Q: What is the target, and where is the site?

A: It is a DUF309 domain-containing protein from a Planctomycetota bacterium. The site is mostly helical, with acidic, basic and hydrophobic side chains and a short loop.

Q: The target's sequence is MTEAPFRAAVELFNQARYLAAHELFDELWEAVEGGDSDFYKGLVQASIALHHFEEGNLEGAAMLYRGHRRSLAGFLPRHGGVDVARFLEDMQTFLGPVIRREPAPSFEDAPRPKIELR

The starting nanobody, numbered sequentially, is QVQLVESGGGLVRTGGSLRLSCAASGSIFGFRKFKWYRQAPGLQREWIATIRSDGSVSYASSVEGRFTGSRENEETVYLYLNNLEPEDTAVYYCEVTVRDYYDSYWGQGTQVTVSS

Predicted complex (target, then binder):
């Protein structure tokens, strides 16, 4: 899916405007029936996970991170112009320690996850 | 905590009608869209309808014109099954997504059996 609303959501995500990105992905998720529903849901969950992480709500971030992975698992390796495999890897690198209760990176210490479109 | 209960299934003859209900409880943050699915023995689960937070409904082509979804409130939706045929025999499932974490919950299903 390369429609203008989707690209806008991705751009907001890549600018670290996670709450705004989540709102656009949520609109896409609400509108879709069938197979792409979980694709958008996984992007909503990733956006909100990073928002909760910024706010210091690590339990909320962990729950949403787990949901995001379940939602996107069926869209490997690529879907809708998104390199899903790379995105899952980047999210795991950044938020995996939160799940494992290890020292988590700050955005100052590690690169932010990006959604890459081709 | 979140519970979903489908009801209203049963045995009907070809051409008959049923109303299925799906009632959700246990979320303090609210419920987003509800979806109806069905699964006949030996087949994959089939999406049939989505009932959105604003009450709008989308249908699979296989049931459009015969089935009608409606939303009573944030917690309760219905699916009206009209002009039933034996091919509509299935367990009907409801799914709801809750607001905060986008978690989905499913009911146990309600059996619909359509006899010749």
């Amino acid at each position: 899916m390369t429609e203008a609303p989707f690209r806008a959501a991705v751009e907001l995500f890549n600018q670290a405007r996670y709450l705004a990105a989540h709102e656009l992905f949520d609109e896409l998720w609400e509108a879709v029936e069938g197979g792409d529903s979980d694709f958008y849901k996984g992007l909503v969950q990733a956006s909100i996970a990073l928002h909760h992480f910024e706010e210091g709500n690590l339990e909320g971030a962990a729950m949403l991170y787990r949901g995001h992975r379940r939602s996107l698992a069926g869209f490997l390796p690529r879907h809708g112009g998104v390199d899903v495999a790379r995105f899952l890897e980047d999210m795991q690198t950044f938020l995996g320690p939160v799940i494992r209760r290890e020292p988590a990176p700050s955005f100052e210490d590690a690169p932010r996850p990006k959604i890459e479109l081709r | 905590q979140v519970q979903l209960v489908e009801s209203g299934g049963g045995l009907v003859r070809t051409g008959g009608s049923l109303r299925l209900s799906c009632a959700a409880s246990g979320s303090i943050f609210g419920f987003r869209k509800f979806k109806w699915y069905r699964q006949a023995p030996g087949l994959q689960r089939e999406w049939i309808a989505t009932i959105r937070s604003d009450g709008s409904v989308s249908y699979a082509s296989s049931v459009e014109g015969r089935f009608t979804g409606s939303r009573e409130n944030e917690e309760t939706v219905y699916l009206y099954l009209n002009n039933l045929e034996p091919e509509d025999t299935a367990v009907y499932y409801c799914e709801v997504t809750v607001r905060d974490y986008y978690d989905s919950y499913w009911g146990q299903g309600t059996q619909v059996t359509v006899s010749s």

What do the answers rest on?

A: All structures and binding outcomes are computer predictions, not measurements. Each mutant of the binder is compared with the parent, the best design so far.

Q: In the binder's CDR1, Arg32 forms salt bridges with target Asp26 and Glu30, and Lys33 hydrogen-bonds to the backbone of Trp29 and Val32. CDR2's Arg52 pairs with target Glu33. Is Arg32Gln+Lys33Tyr+Arg52Gly predicted to bind more strongly, more weakly or the same?

A: Much more weakly, with no reliable placement. Removing three positive charges facing an acidic patch is the likely cause.

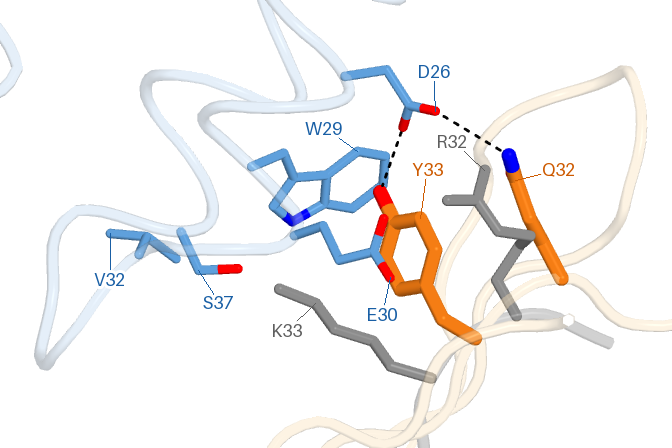
Lys33Tyr and Arg32Gln near target Asp26, Trp29 and Glu30, with old side chains gray, new ones orange and target residues blue. Dashes in these pictures mark polar contacts in a single prediction; only those that persist from model to model count as bonds in the text.

Q: In CDR3, Thr97 touches target Trp29. Tyr102 hydrogen-bonds to target Asp26 and nestles among Trp29, Lys41, Val44 and Gln45. Does Thr97Ile+Tyr102Gln strengthen the predicted hold?

A: No, it weakens sharply, and the pose is uncertain. Glutamine probably cannot replace the ring's broad packing, though Thr97Ile may contribute.

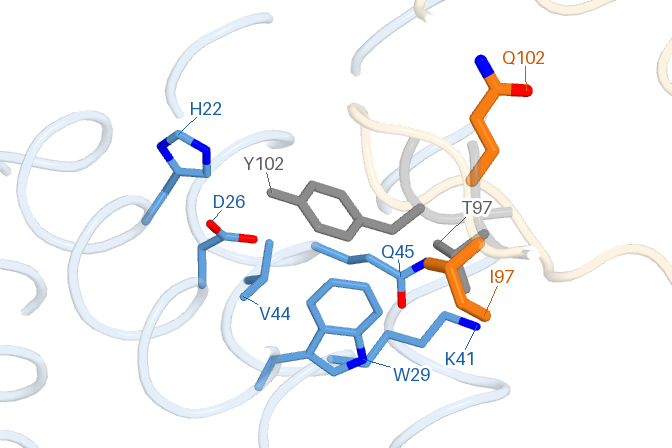
Tyr102Gln and Thr97Ile laid onto the parent's pose, near target Asp26, Trp29 and Lys41.

Q: CDR2's Ser58 hydrogen-bonds to target Glu33. Any predicted penalty from Ser58Val?

A: None, and no bonus, so the parent stays. Valine touches Glu33 without the hydrogen bond, which seems dispensable.

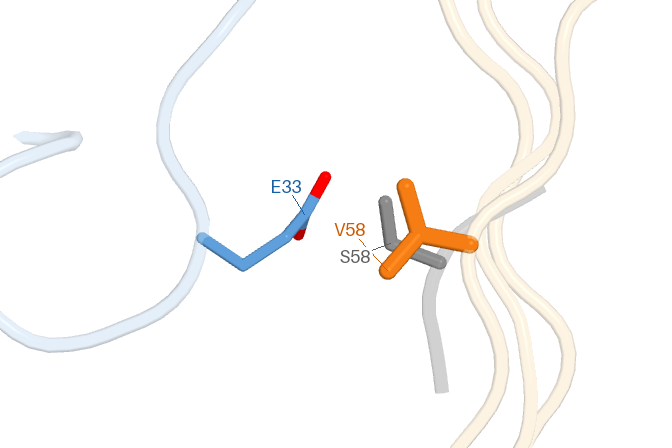
Ser58Val beside target Glu33.

Q: Arg32 and Tyr102 both engage target Asp26 and Trp29, while CDR3's Asp103 grazes target Arg70. What is predicted for Arg32Ala+Tyr102His+Asp103His?

A: Decline, and a steep one. No dependable pose emerges, perhaps because both partners of Asp26 change together.

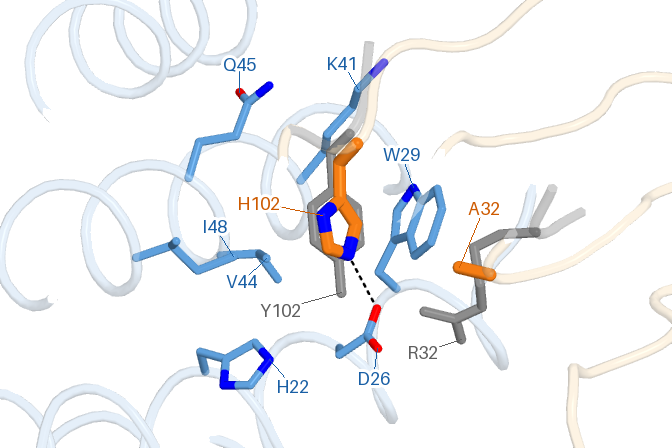
Tyr102His and Arg32Ala near target Asp26, Trp29 and Lys41.

Q: CDR2's Ser53 bonds through its backbone to target Glu30, Ser58 meets Glu33, and Tyr102 reaches Asp26. Does Ser53Leu+Ser58Gly+Tyr102Met do anything to predicted binding?

A: Yes, it weakens it, leaving the placement unclear. Methionine lacks tyrosine's ring and hydroxyl, but the CDR2 changes could share the blame.

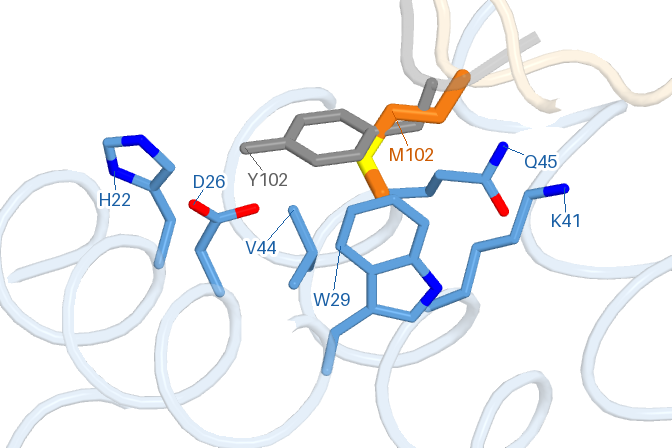
Tyr102Met near target Asp26, Trp29 and Val44.

Q: Does Tyr102Val alone, replacing the ring between target Trp29 and Val44, weaken the modelled interaction?

A: Yes, and the pose becomes doubtful. This isolates Tyr102: valine is presumably too short to fill the space and cannot hydrogen-bond to Asp26.

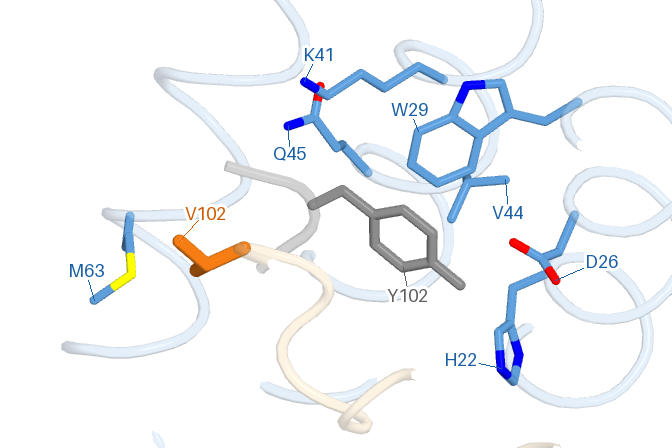
Tyr102Val near target Asp26, Trp29 and Val44.

Q: CDR1's Ile28 has no steady contact, while Arg32 and Lys33 engage target Trp29 and Glu30. Where does the prediction put Ile28Ser+Arg32Leu+Lys33Leu: stronger, weaker or unchanged?

A: Weaker, without a settled pose. Leucine cannot form Arg32's salt bridges, a plausible but unisolated cause.

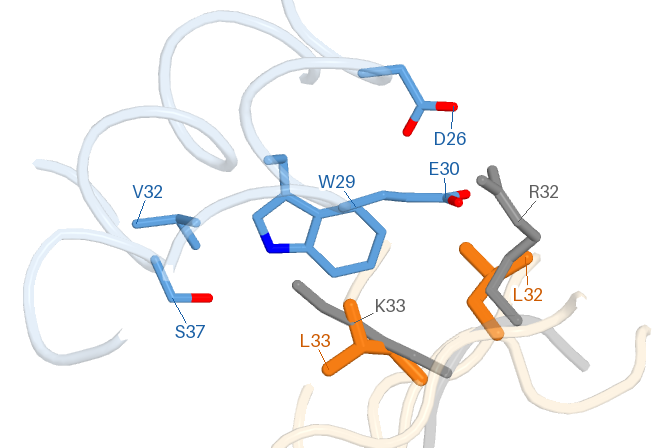
Lys33Leu and Arg32Leu near target Asp26, Trp29 and Glu30.

Q: CDR1's Phe29 makes no lasting target contact. Is Phe29Tyr expected to strengthen binding?

A: No, it stays about level, and the parent is kept. The tyrosine also finds no partner, and Ser53's backbone bond to target Glu30 lapses at little apparent cost.

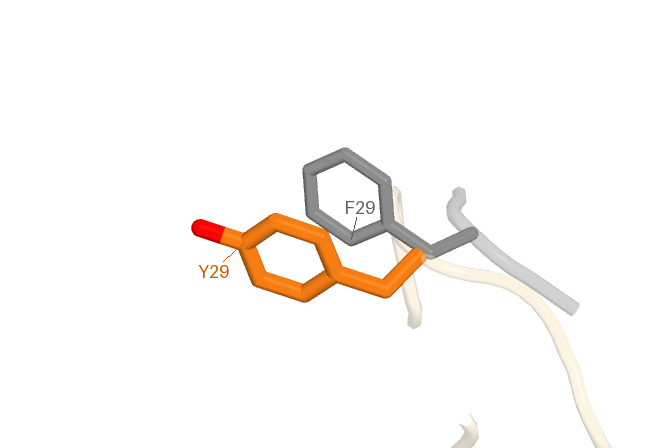
Phe29Tyr, with no target residue close enough to draw.

Q: Ile28 is off the interface, Lys33 bonds to the target's backbone, and Ser53's backbone bonds to target Glu30. Any computed penalty from Ile28Thr+Lys33Ile+Ser53Thr?

A: None; it's a gain, and this becomes the parent. Ile33 rests against target Trp29 and Glu30, and Thr53 hydrogen-bonds to Glu30. Framework-adjacent Lys35 gains a salt bridge with target Asp38, though Arg52 loses its own with Glu33. Position 33 apparently can do without a charge, but no single change can be credited.

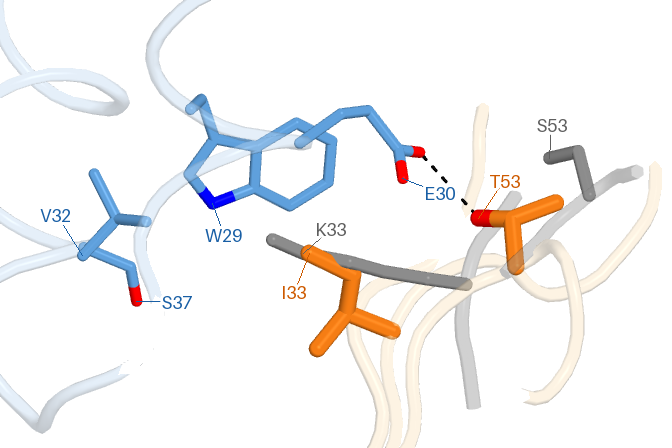
Lys33Ile and Ser53Thr near target Trp29 and Glu30.

Q: Arg32 still pairs with target Asp26 and Glu30, Ser58 touches Glu33, and Tyr102 bonds to Asp26. What word describes the predicted effect of Arg32His+Ser58Gly+Tyr102Phe?

A: Decline, a large one, with no trustworthy pose. Histidine is mostly neutral and phenylalanine lacks the hydroxyl, so Asp26 probably loses both partners.

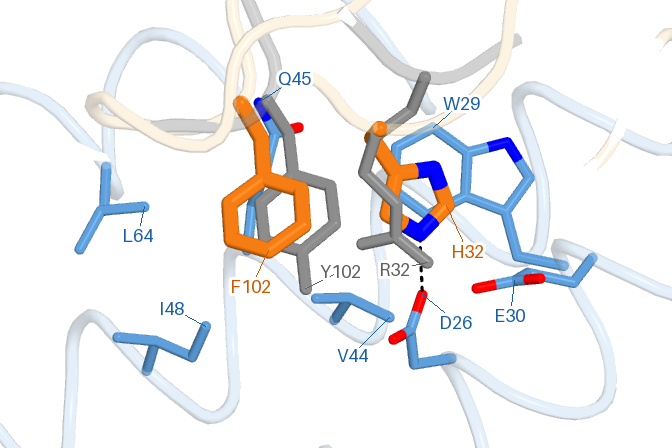
Tyr102Phe and Arg32His near target Asp26, Trp29 and Glu30.

Q: CDR1's Phe31 has no steady contact, and Asp103 now forms a salt bridge with target Arg70. Does Phe31Tyr+Asp103Glu affect predicted binding?

A: Yes, it strengthens it, and both changes carry forward. Tyr31 finds no regular partner and Glu103 only brushes target Met63, so their contacts don't explain the gain.

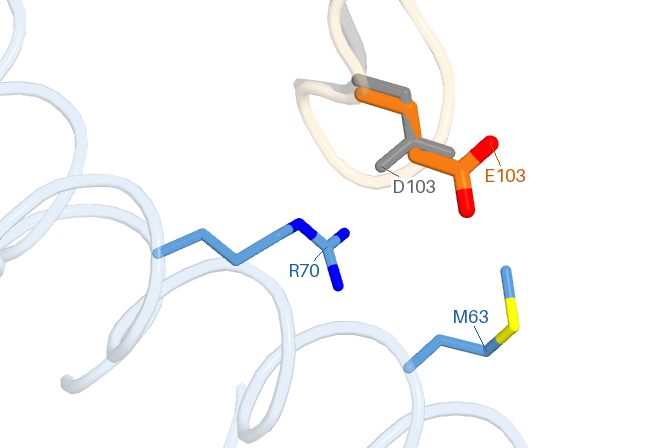
Asp103Glu near target Met63 and Arg70.

Q: CDR3's Asp100 has no consistent target partner. Does Asp100Glu weaken the modelled interaction?

A: No, it tightens, making this the parent. Glu100 has no steady contact either, so any effect may be indirect, perhaps through loop shape.

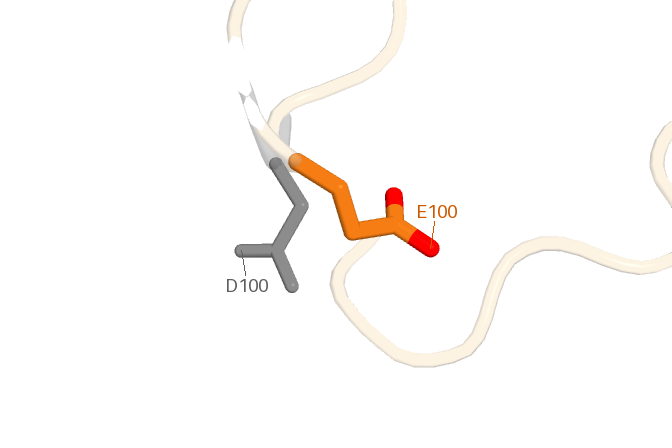
Asp100Glu, with no target residue near enough to show.

Q: In this parent, Arg52 bonds to target Glu30's backbone, Glu103 forms a salt bridge with Arg70, and Ser104 hydrogen-bonds to Lys41. Is Arg52Ile+Glu103Tyr+Ser104Gly predicted to be stronger, weaker or unchanged?

A: Far weaker, and it cannot be placed reliably. Giving up polar links across both CDR2 and CDR3 probably costs too much.

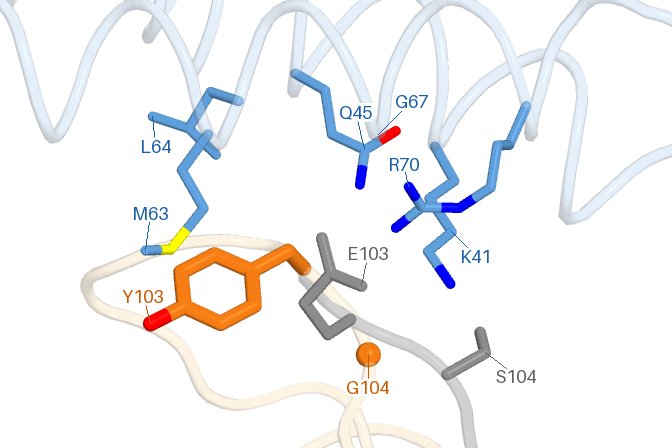
Glu103Tyr and Ser104Gly near target Lys41 and Arg70.

Q: Arg52 holds target Glu30's backbone, and Tyr102 bonds to Asp26. Does Arg52Lys+Tyr102Phe strengthen predicted binding?

A: No, it drops steeply, and the pose is unresolved. Charge and ring both survive, suggesting that arginine's hydrogen-bonding geometry, tyrosine's hydroxyl or both matter.

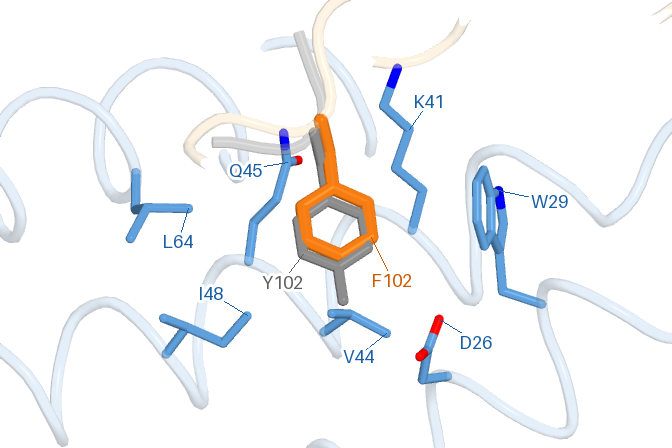
Tyr102Phe near target Asp26, Trp29 and Val44.

Q: CDR3's Tyr101 lies against target Gly60, Met63 and Leu64, and its backbone bonds to Gln45. Any predicted penalty from Tyr101Thr?

A: Yes, a heavy one. Threonine keeps the backbone bond and the Met63 contact but loses Gly60 and Leu64. The binder's Lys35 also loses its salt bridge with target Asp38. The large ring likely covers this hydrophobic patch and steadies the interface.

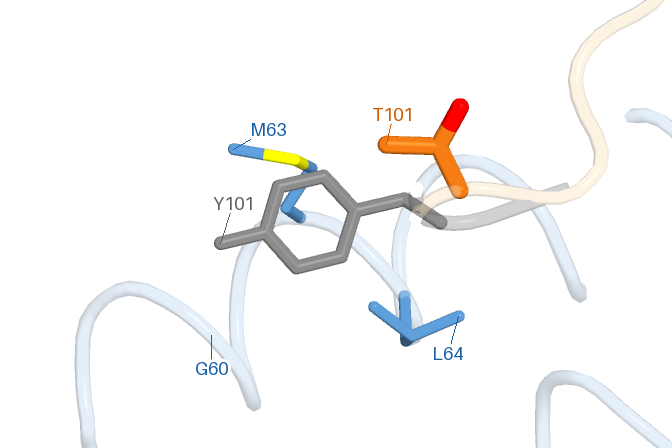
Tyr101Thr near target Gly60, Met63 and Leu64.

Q: What is predicted for Tyr101Pro, at that same contact with target Met63 and Leu64?

A: Decline, again large, with no credible pose. Proline removes the aromatic surface and may also distort the loop.

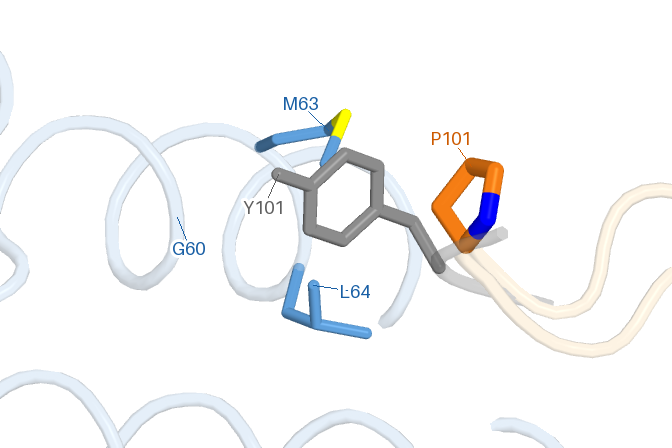
Tyr101Pro near target Gly60, Met63 and Leu64.

Q: Ser58 touches target Glu33, and Tyr102 sits among Asp26, Trp29, Lys41 and Val44. Does Ser58His+Tyr102Lys do anything to predicted binding?

A: Yes, it weakens it greatly, leaving the pose in doubt. Lysine probably packs poorly and brings positive charge near target Lys41, though Ser58His may contribute.

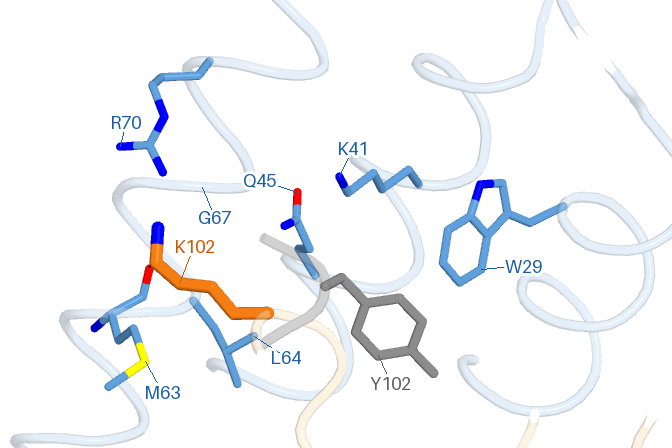
Tyr102Lys near target Trp29, Lys41 and Gln45.

Q: Which design is best overall?

A: The one carrying Ile28Thr+Phe31Tyr+Lys33Ile+Ser53Thr+Asp100Glu+Asp103Glu. It has a confidently modelled interface and far better predicted binding than the start.

Its sequence is QVQLVESGGGLVRTGGSLRLSCAASGSTFGYRIFKWYRQAPGLQREWIATIRTDGSVSYASSVEGRFTGSRENEETVYLYLNNLEPEDTAVYYCEVTVREYYESYWGQGTQVTVSS

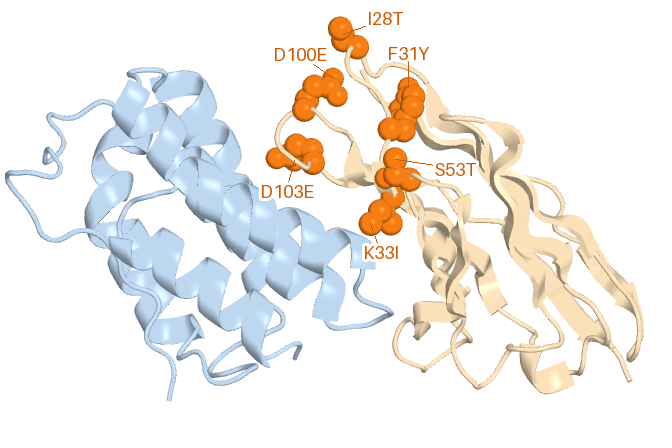
The final complex, with the target pale blue, the binder pale orange and side chains that differ from the start as orange spheres.

Q: What does this target want from a binder?

A: The predictions most clearly favor two CDR3 tyrosines, where single changes hurt. Tyr101 covers the target's hydrophobic Met63 and Leu64, while Tyr102 fits against Trp29 and Val44 and hydrogen-bonds to Asp26.

They also favor Arg32 and Arg52 facing the acidic patch around target Glu30, although these only ever change alongside other residues. Supporting them are hydrophobic Ile33 against target Trp29, polar Thr53 at Glu30, and Ser104 at Lys41. Opposite charges meet where binder Lys35 faces Asp38 and binder Glu103 faces Arg70. Glutamate is preferred to aspartate at binder position 100, for unclear reasons, and position 58 tolerates valine.

The predictions argue against shrinking either CDR3 tyrosine or stripping the arginines, and even the conservative pair Arg52Lys+Tyr102Phe is best avoided.